User: The target is the CRISPR type III-B/RAMP module-associated protein Cmr5: MSKLAELFENEAIKDFGKALRRALRIGEDYSSLVELEYVESKEQFVEAIKRFLRRYETLAKKGYKGKPLTRPKETSLVELMRLVDEYGVKLVRSALISYTLVKGGEENE

The starting binder is a nanobody: QVQLVESVGGLVQPGDSLRLSCAASGPDFDVYSFAWFRQVPGKEREFVSHINVTGRIKYADSVEGRFTISRDSAKRTVYLQMNTLAPEDTAAYYCAARNDLWSEDFSPSKFSSWGQGTLVTVSS

Co-folded model of the target and the binder:
Amino acid sequence: MSKLAELFENEAIKDFGKALRRALRIGEDYSSLVELEYVESKEQFVEAIKRFLRRYETLAKKGYKGKPLTRPKETSLVELMRLVDEYGVKLVRSALISYTLVKGGEENE
Amino acid sequence: QVQLVESVGGLVQPGDSLRLSCAASGPDFDVYSFAWFRQVPGKEREFVSHINVTGRIKYADSVEGRFTISRDSAKRTVYLQMNTLAPEDTAAYYCAARNDLWSEDFSPSKFSSWGQGTLVTVSS
């Protein structure tokens, strides 16, 4: 199984990928994807994720069709950083961006 | 697990300022939220301030406006700037950490890592 295929099955990639997709489709948050595309270090990656989470907290509270948006799980950030250590920042950012853009269907839980 | 070491506290006069630091060691400083607590002998640990992963801050009402929490990822350190100190601020101060993004429950039981504490005394 390829490293990218392993990442697509990871729950933290799915969790953040779904949140990024909700932010893009509901909140028009194009900035988070652009920032992720250009990160080159672990430090840049975590700062991009922190900025996304700050924007997402506001969007999630506003909600969609009267319901708050599902937020990433507390443990998913820790796992995401472990993945960066194991796979490198470029592969993890690519998995997040690809999951956000390719995986269809909105699942707001 | 993150390990936490507070700076040396001190004995100060009312109205003085003091800055505490909490050095965090271990992996992934950036995934932790941090809090300061304080404890007077015979009482439970009292929440003072919290800063989460994204930099969102909360203060206890008794210190808001006088204390400032901050974090520095490059130095892997959390700070508590304490201004306009009063005798009622006399306590052992503890730095605490947890892996949490969203919780606003600041009970001590919700924090997994603790420093050993540092004494701050404000003369009366």

Where do they meet?

Reply: On a mostly helical target surface, where hydrophobic Val46, Leu53, Leu77, Val78 and Met81 lie among charged residues, beside a loop spanning Arg71 to Glu74. Numbering is sequential along each chain, not by antibody convention. All structures and binding effects here are model predictions, untested by any assay.

User: Each trial mutates the binder and is compared with the parent, the best design so far. What does p.Asn99Thr do?

Reply: Asn99, in CDR3, rests against target Val78. The mutation ties with the parent in silico and is not kept. Threonine preserves that contact, so either small side chain seems to serve.

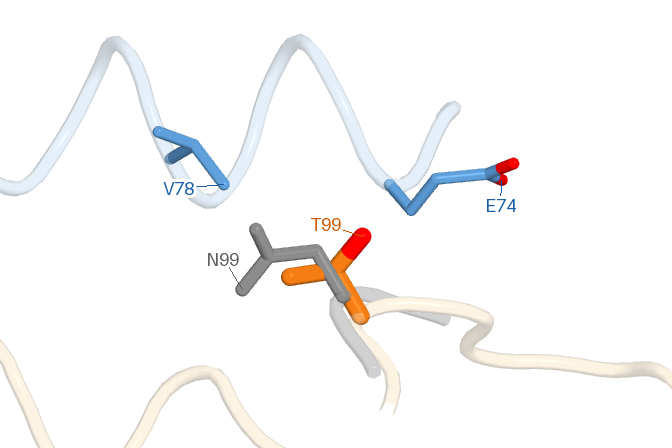
Close-up of p.Asn99Thr near Glu74 and Val78, with the old side chain gray, the new one orange and target residues blue. In every panel, a dashed line is a polar contact in that particular model; the description keeps to bonds found in a majority of the models.

User: What about p.Thr54Ile, p.Asn99Thr and p.Ser112Ala together?

Reply: Thr54, in CDR2, touches target Lys50, Leu53 and Arg54, hydrogen bonding to the last through backbone. Asn99 meets Val78, while Ser112 has no lasting contact. The trio outperforms in silico and becomes the parent. Ile54 keeps the Leu53 and Arg54 interactions. Its greater hydrophobicity may suit them, but no trial isolates it.

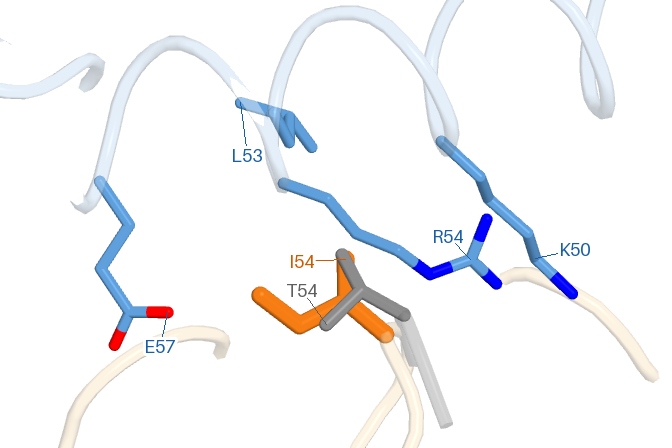
The p.Thr54Ile mutation near target Lys50, Leu53 and Arg54.

User: And p.Leu101Tyr?

Reply: Leu101, in CDR3, lies against target Glu74 and Leu77. This change is computed to be unfavorable. Tyrosine also reaches Leu53, but binder Val31 loses target Met81, suggesting that the ring shifts the fit.

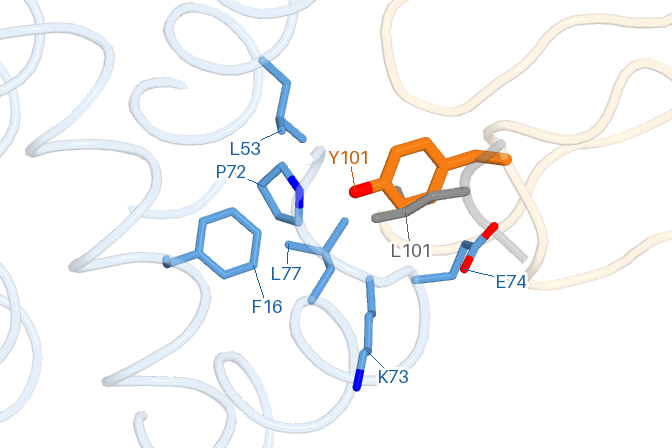
The p.Leu101Tyr mutation among target Leu53, Glu74 and Leu77.

User: How do p.Val31Met, p.Val53Gly and p.Ile54Met fare?

Reply: Val31, in CDR1, nestles against target Leu77, Val78 and Met81. Val53 touches Lys50, and Ile54 meets Leu53 and Arg54. The variant underperforms badly in silico, with no reliable placement on the target. Losing compact, branched side chains may matter, though their effects cannot be separated.

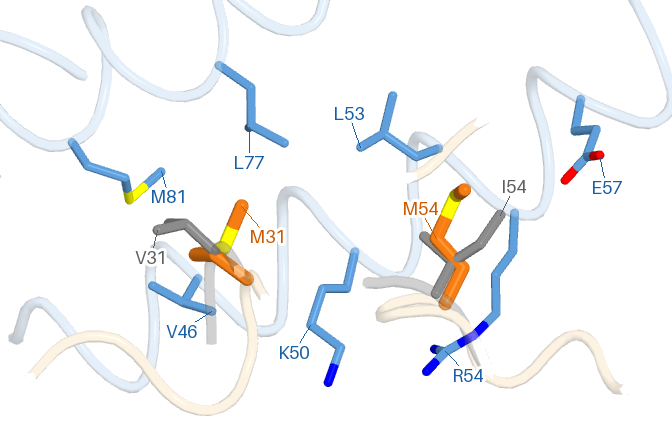
The p.Ile54Met and p.Val31Met mutations near target Leu53, Arg54, Leu77 and Met81.

User: What of p.Asp30Gln, p.Ile54Asp and p.Trp102Ile?

Reply: Asp30 touches target Val46 and forms a salt bridge with Lys50. Ile54 covers Leu53, while Trp102 contacts Leu53, Arg71 and Glu74 and hydrogen bonds to Pro72's backbone. The set is computed to be strongly unfavorable, and its binding mode is uncertain. Removing a charge pair, placing charge by Leu53 or losing the indole could each hurt.

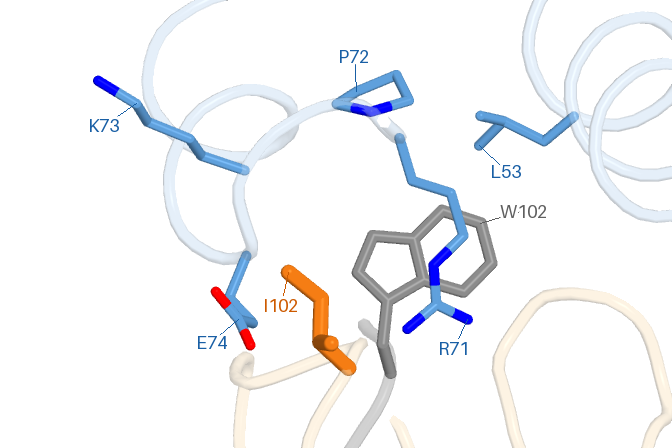
The p.Trp102Ile mutation, laid onto the parent's pose, near target Leu53, Arg71 and Pro72.

User: Suppose we combine p.Ile54Lys, p.Arg56Lys and p.Thr99Trp?

Reply: Ile54 adjoins target Leu53 and Arg54, Arg56 pairs with Glu57, and Thr99 touches Val78. In silico the combination underperforms by a wide margin, yielding no trustworthy complex. Repulsion from target Arg54 or crowding by tryptophan are possible causes.

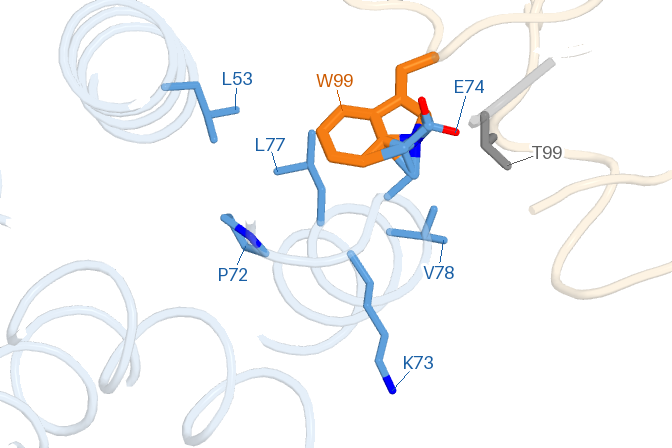
The p.Thr99Trp mutation near target Glu74, Leu77 and Val78.

User: And p.Asp30Tyr with p.Val31Ile and p.Ile54Val?

Reply: The original residues contact target Lys50, the Leu77 patch and Leu53, respectively. Together the mutations are computed to be highly unfavorable, leaving the docking unresolved. Tyrosine cannot form the Lys50 salt bridge, but the two subtler swaps may also contribute.

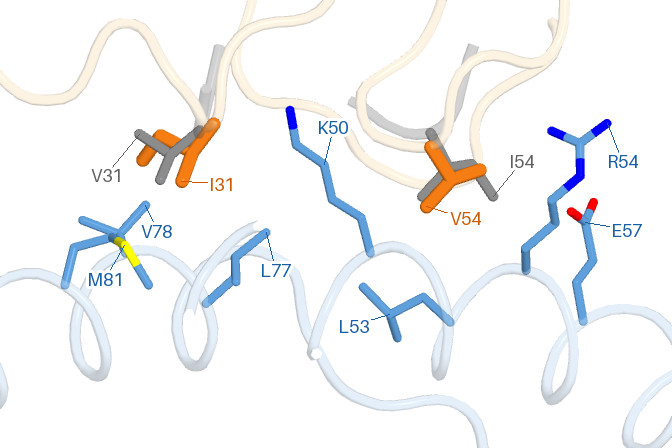
The p.Ile54Val and p.Val31Ile mutations near target Leu53, Arg54, Leu77 and Met81.

User: What does p.Val31Gln do alone?

Reply: Val31 sits on target Leu77, Val78 and Met81. Its replacement underperforms severely in silico, and no dependable pose emerges. A longer, polar side chain probably suits this hydrophobic patch poorly.

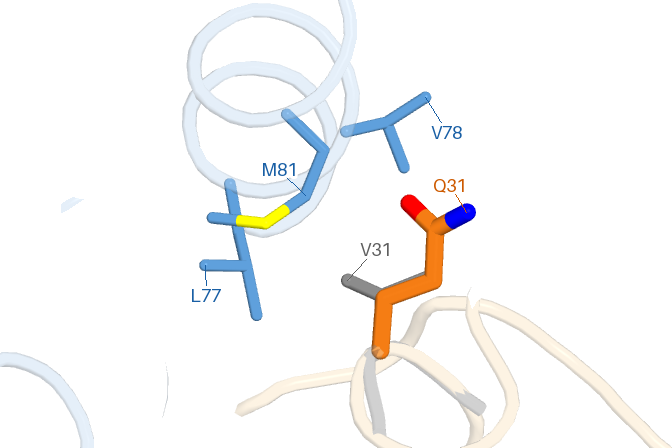
The p.Val31Gln mutation beside target Leu77, Val78 and Met81.

User: How about p.Asp100Ser?

Reply: Asp100, in CDR3, presses against target Glu74, acid against acid. The mutation is computed to be strongly favorable and joins the parent. Ser100 hydrogen bonds to Glu74, and binder Trp102 and Ser103 gain backbone hydrogen bonds with it. Relieving the repulsion likely lets the loop settle around that glutamate.

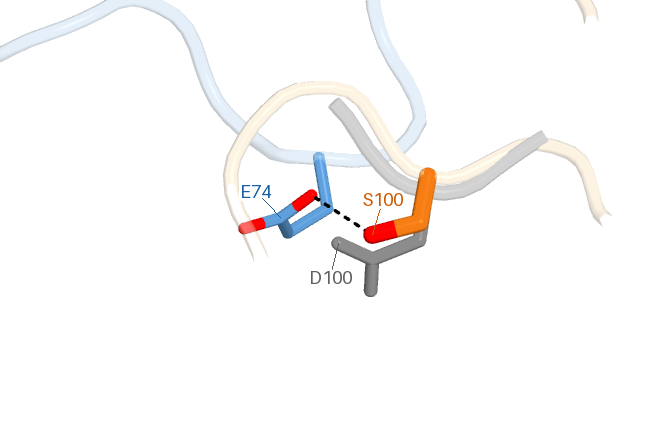
The p.Asp100Ser mutation beside target Glu74.

User: What happens with p.Val53Trp?

Reply: Val53, in CDR2, touches only target Lys50. The variant greatly underperforms in silico. Tryptophan adds Ile49, Leu53 and Leu77, but binder Val31 loses Val78 and Trp102 loses its packing against Glu74. The bulk seems to displace neighboring contacts.

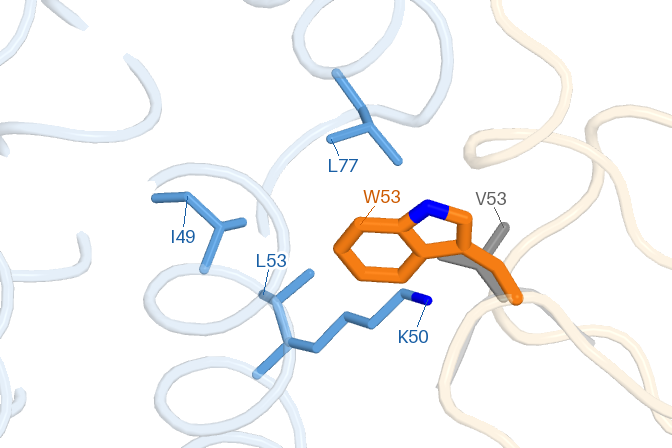
The p.Val53Trp mutation among target Ile49, Lys50, Leu53 and Leu77.

User: And p.Asp28Arg?

Reply: Asp28, in CDR1, forms a salt bridge with target Lys42 but lies near Asp85. Reversing its charge is computed to be very unfavorable. Arginine pairs with Asp85 and faces Lys42, while binder Asp30 stops packing against Lys50. The Lys42 pairing may be the more valuable one.

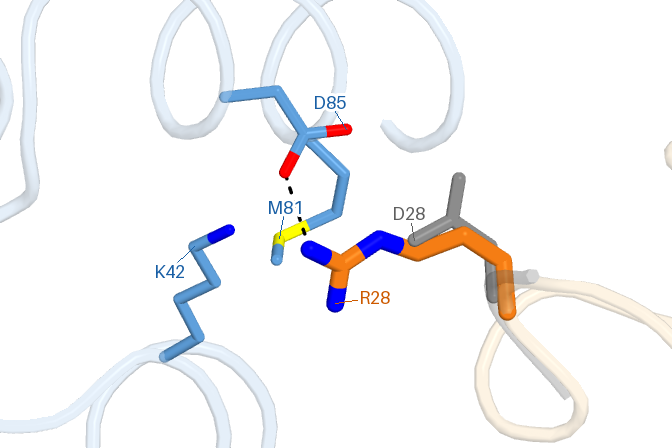
The p.Asp28Arg mutation near target Lys42 and Asp85.

User: What about p.Ile54Ser, p.Thr99Arg and p.Ala112Ser?

Reply: Ile54 touches target Lys50, Leu53 and Arg54, Thr99 meets Val78, and Ala112 has no stable partner. This set underperforms heavily in silico. Arg99 still reaches Val78, but Ser54 loses Lys50 and the backbone bond to Arg54, and binder residues 100 and 101 lose their hydrogen bonds to Glu74. New polar contacts elsewhere apparently fail to compensate.

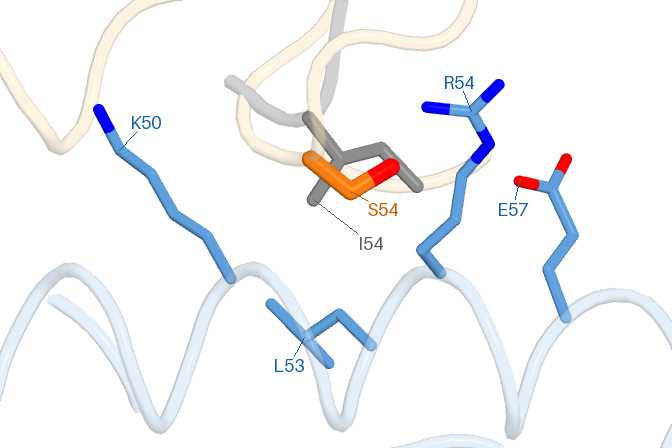
The p.Ile54Ser mutation near target Lys50, Leu53 and Arg54.

User: How do p.Asp30Tyr, p.Arg56His and p.Ser100Lys compare?

Reply: Asp30 and Arg56 form salt bridges with target Lys50 and Glu57, and Ser100 bonds to Glu74. The combination is computed to be deeply unfavorable, with no convincing arrangement of the complex. Disturbing all these polar anchors at once may be responsible.

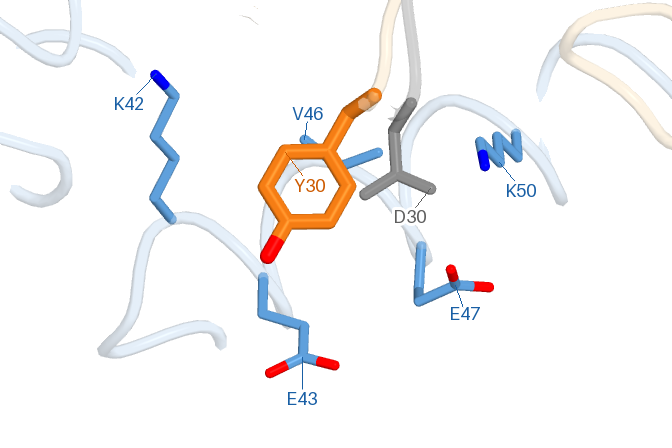
The p.Asp30Tyr mutation near target Val46, Glu47 and Lys50.

User: What does p.Arg56Leu do?

Reply: Arg56, in CDR2, pairs with target Glu57 while lying close to Arg54. Leucine underperforms in silico. It still touches Glu57, but the lost salt bridge apparently outweighs the relief from a nearby positive charge.

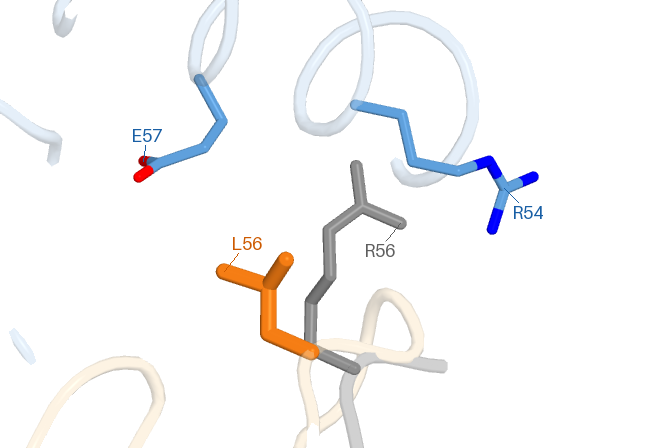
The p.Arg56Leu mutation near target Arg54 and Glu57.

User: And p.Ser103Gly?

Reply: Ser103, in CDR3, makes a backbone hydrogen bond with target Glu74. The change is computed to be about neutral, so the parent stays. Glycine retains the bond, suggesting that the hydroxyl is dispensable.

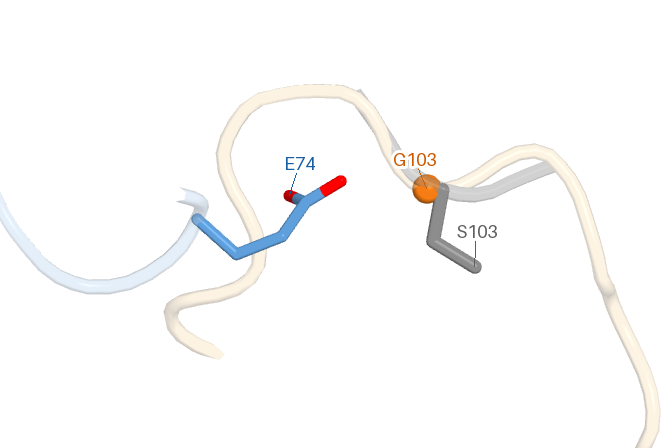
The p.Ser103Gly mutation beside target Glu74.

User: What of p.Asp28Ser, p.Thr99Ile and p.Ser103Trp?

Reply: These positions contact target Lys42, Val78 and Glu74, respectively. In silico the variant underperforms drastically and cannot be placed with confidence. The missing Lys42 salt bridge or added bulk in CDR3 could explain it.

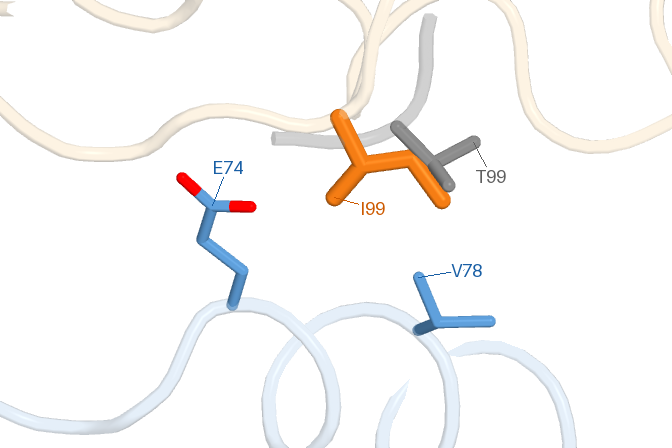
The p.Thr99Ile mutation near target Glu74 and Val78.

User: How does p.Leu101Tyr behave with Ser100 present?

Reply: Leu101 now has a backbone hydrogen bond with target Glu74, besides touching it and Leu77. Here the mutation is computed to be strongly unfavorable. Tyrosine again reaches Leu53, but that bond disappears. In both parents, the ring seems too large to leave the fit undisturbed.

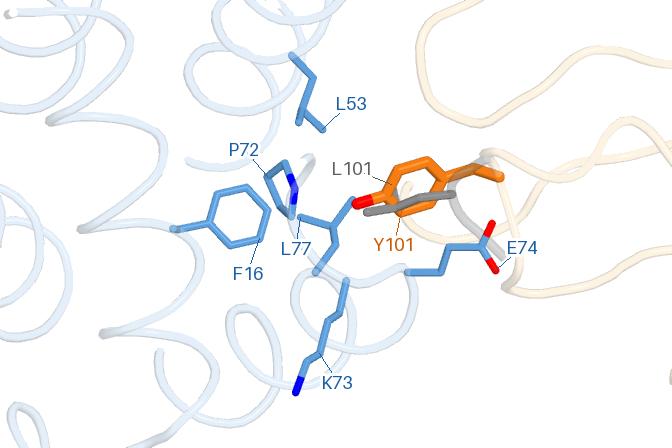
The p.Leu101Tyr mutation near target Leu53, Glu74 and Leu77.

User: And p.Val31Thr, p.Arg56Tyr and p.Leu101Val?

Reply: Val31 covers the target's Leu77 patch, Arg56 pairs with Glu57, and Leu101 meets Glu74 and Leu77. The trio falls far behind, underperforming in silico. Thr31 keeps only Met81, Tyr56 merely grazes Arg54 and Glu57, and Val101 loses Leu77. Binder Ser100 and Ser103 also lose their Glu74 bonds, so the cost is probably shared.

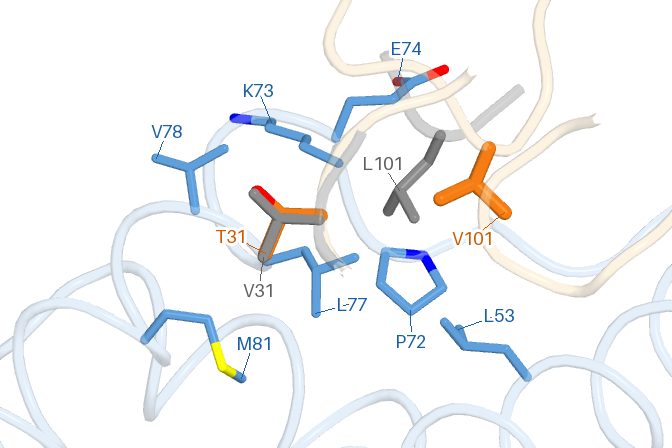
The p.Leu101Val and p.Val31Thr mutations near target Glu74, Leu77 and Met81.

User: Which design is best overall?

Reply: The one carrying p.Thr54Ile, p.Asn99Thr, p.Asp100Ser and p.Ser112Ala. It far outperforms the start in silico, with a confidently predicted interface: QVQLVESVGGLVQPGDSLRLSCAASGPDFDVYSFAWFRQVPGKEREFVSHINVIGRIKYADSVEGRFTISRDSAKRTVYLQMNTLAPEDTAAYYCAARTSLWSEDFSPSKFASWGQGTLVTVSS

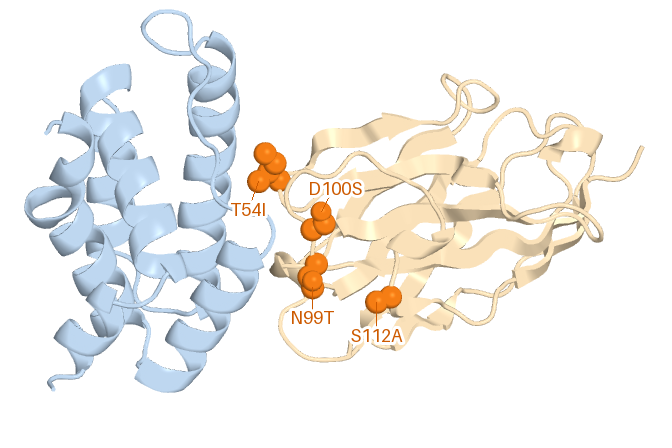
The final complex, with the target pale blue, the binder pale orange and side chains that differ from the start as orange spheres.

User: What does this target want from a binder?

Reply: The predictions favor compact hydrophobic side chains: binder Val31 on target Leu77, Val78 and Met81, Leu101 on Leu77, Val53 against Lys50 and, less certainly, Ile54 on Leu53. Around them, they favor binder Asp28 facing target Lys42 and Arg56 facing Glu57. Binder Asp30 pairs with Lys50 and Trp102 spans Leu53 and the target loop, though neither is varied alone.

The clearest predicted gain comes from a small, neutral hydrogen-bond donor at binder position 100, with the CDR3 backbone also engaging target Glu74. Position 99 accepts asparagine or threonine, and 103 serine or glycine. The predictions argue against an acid at 100, large rings at 53 or 101, glutamine at 31, and giving up the salt bridges at 28 or 56, even for new contacts.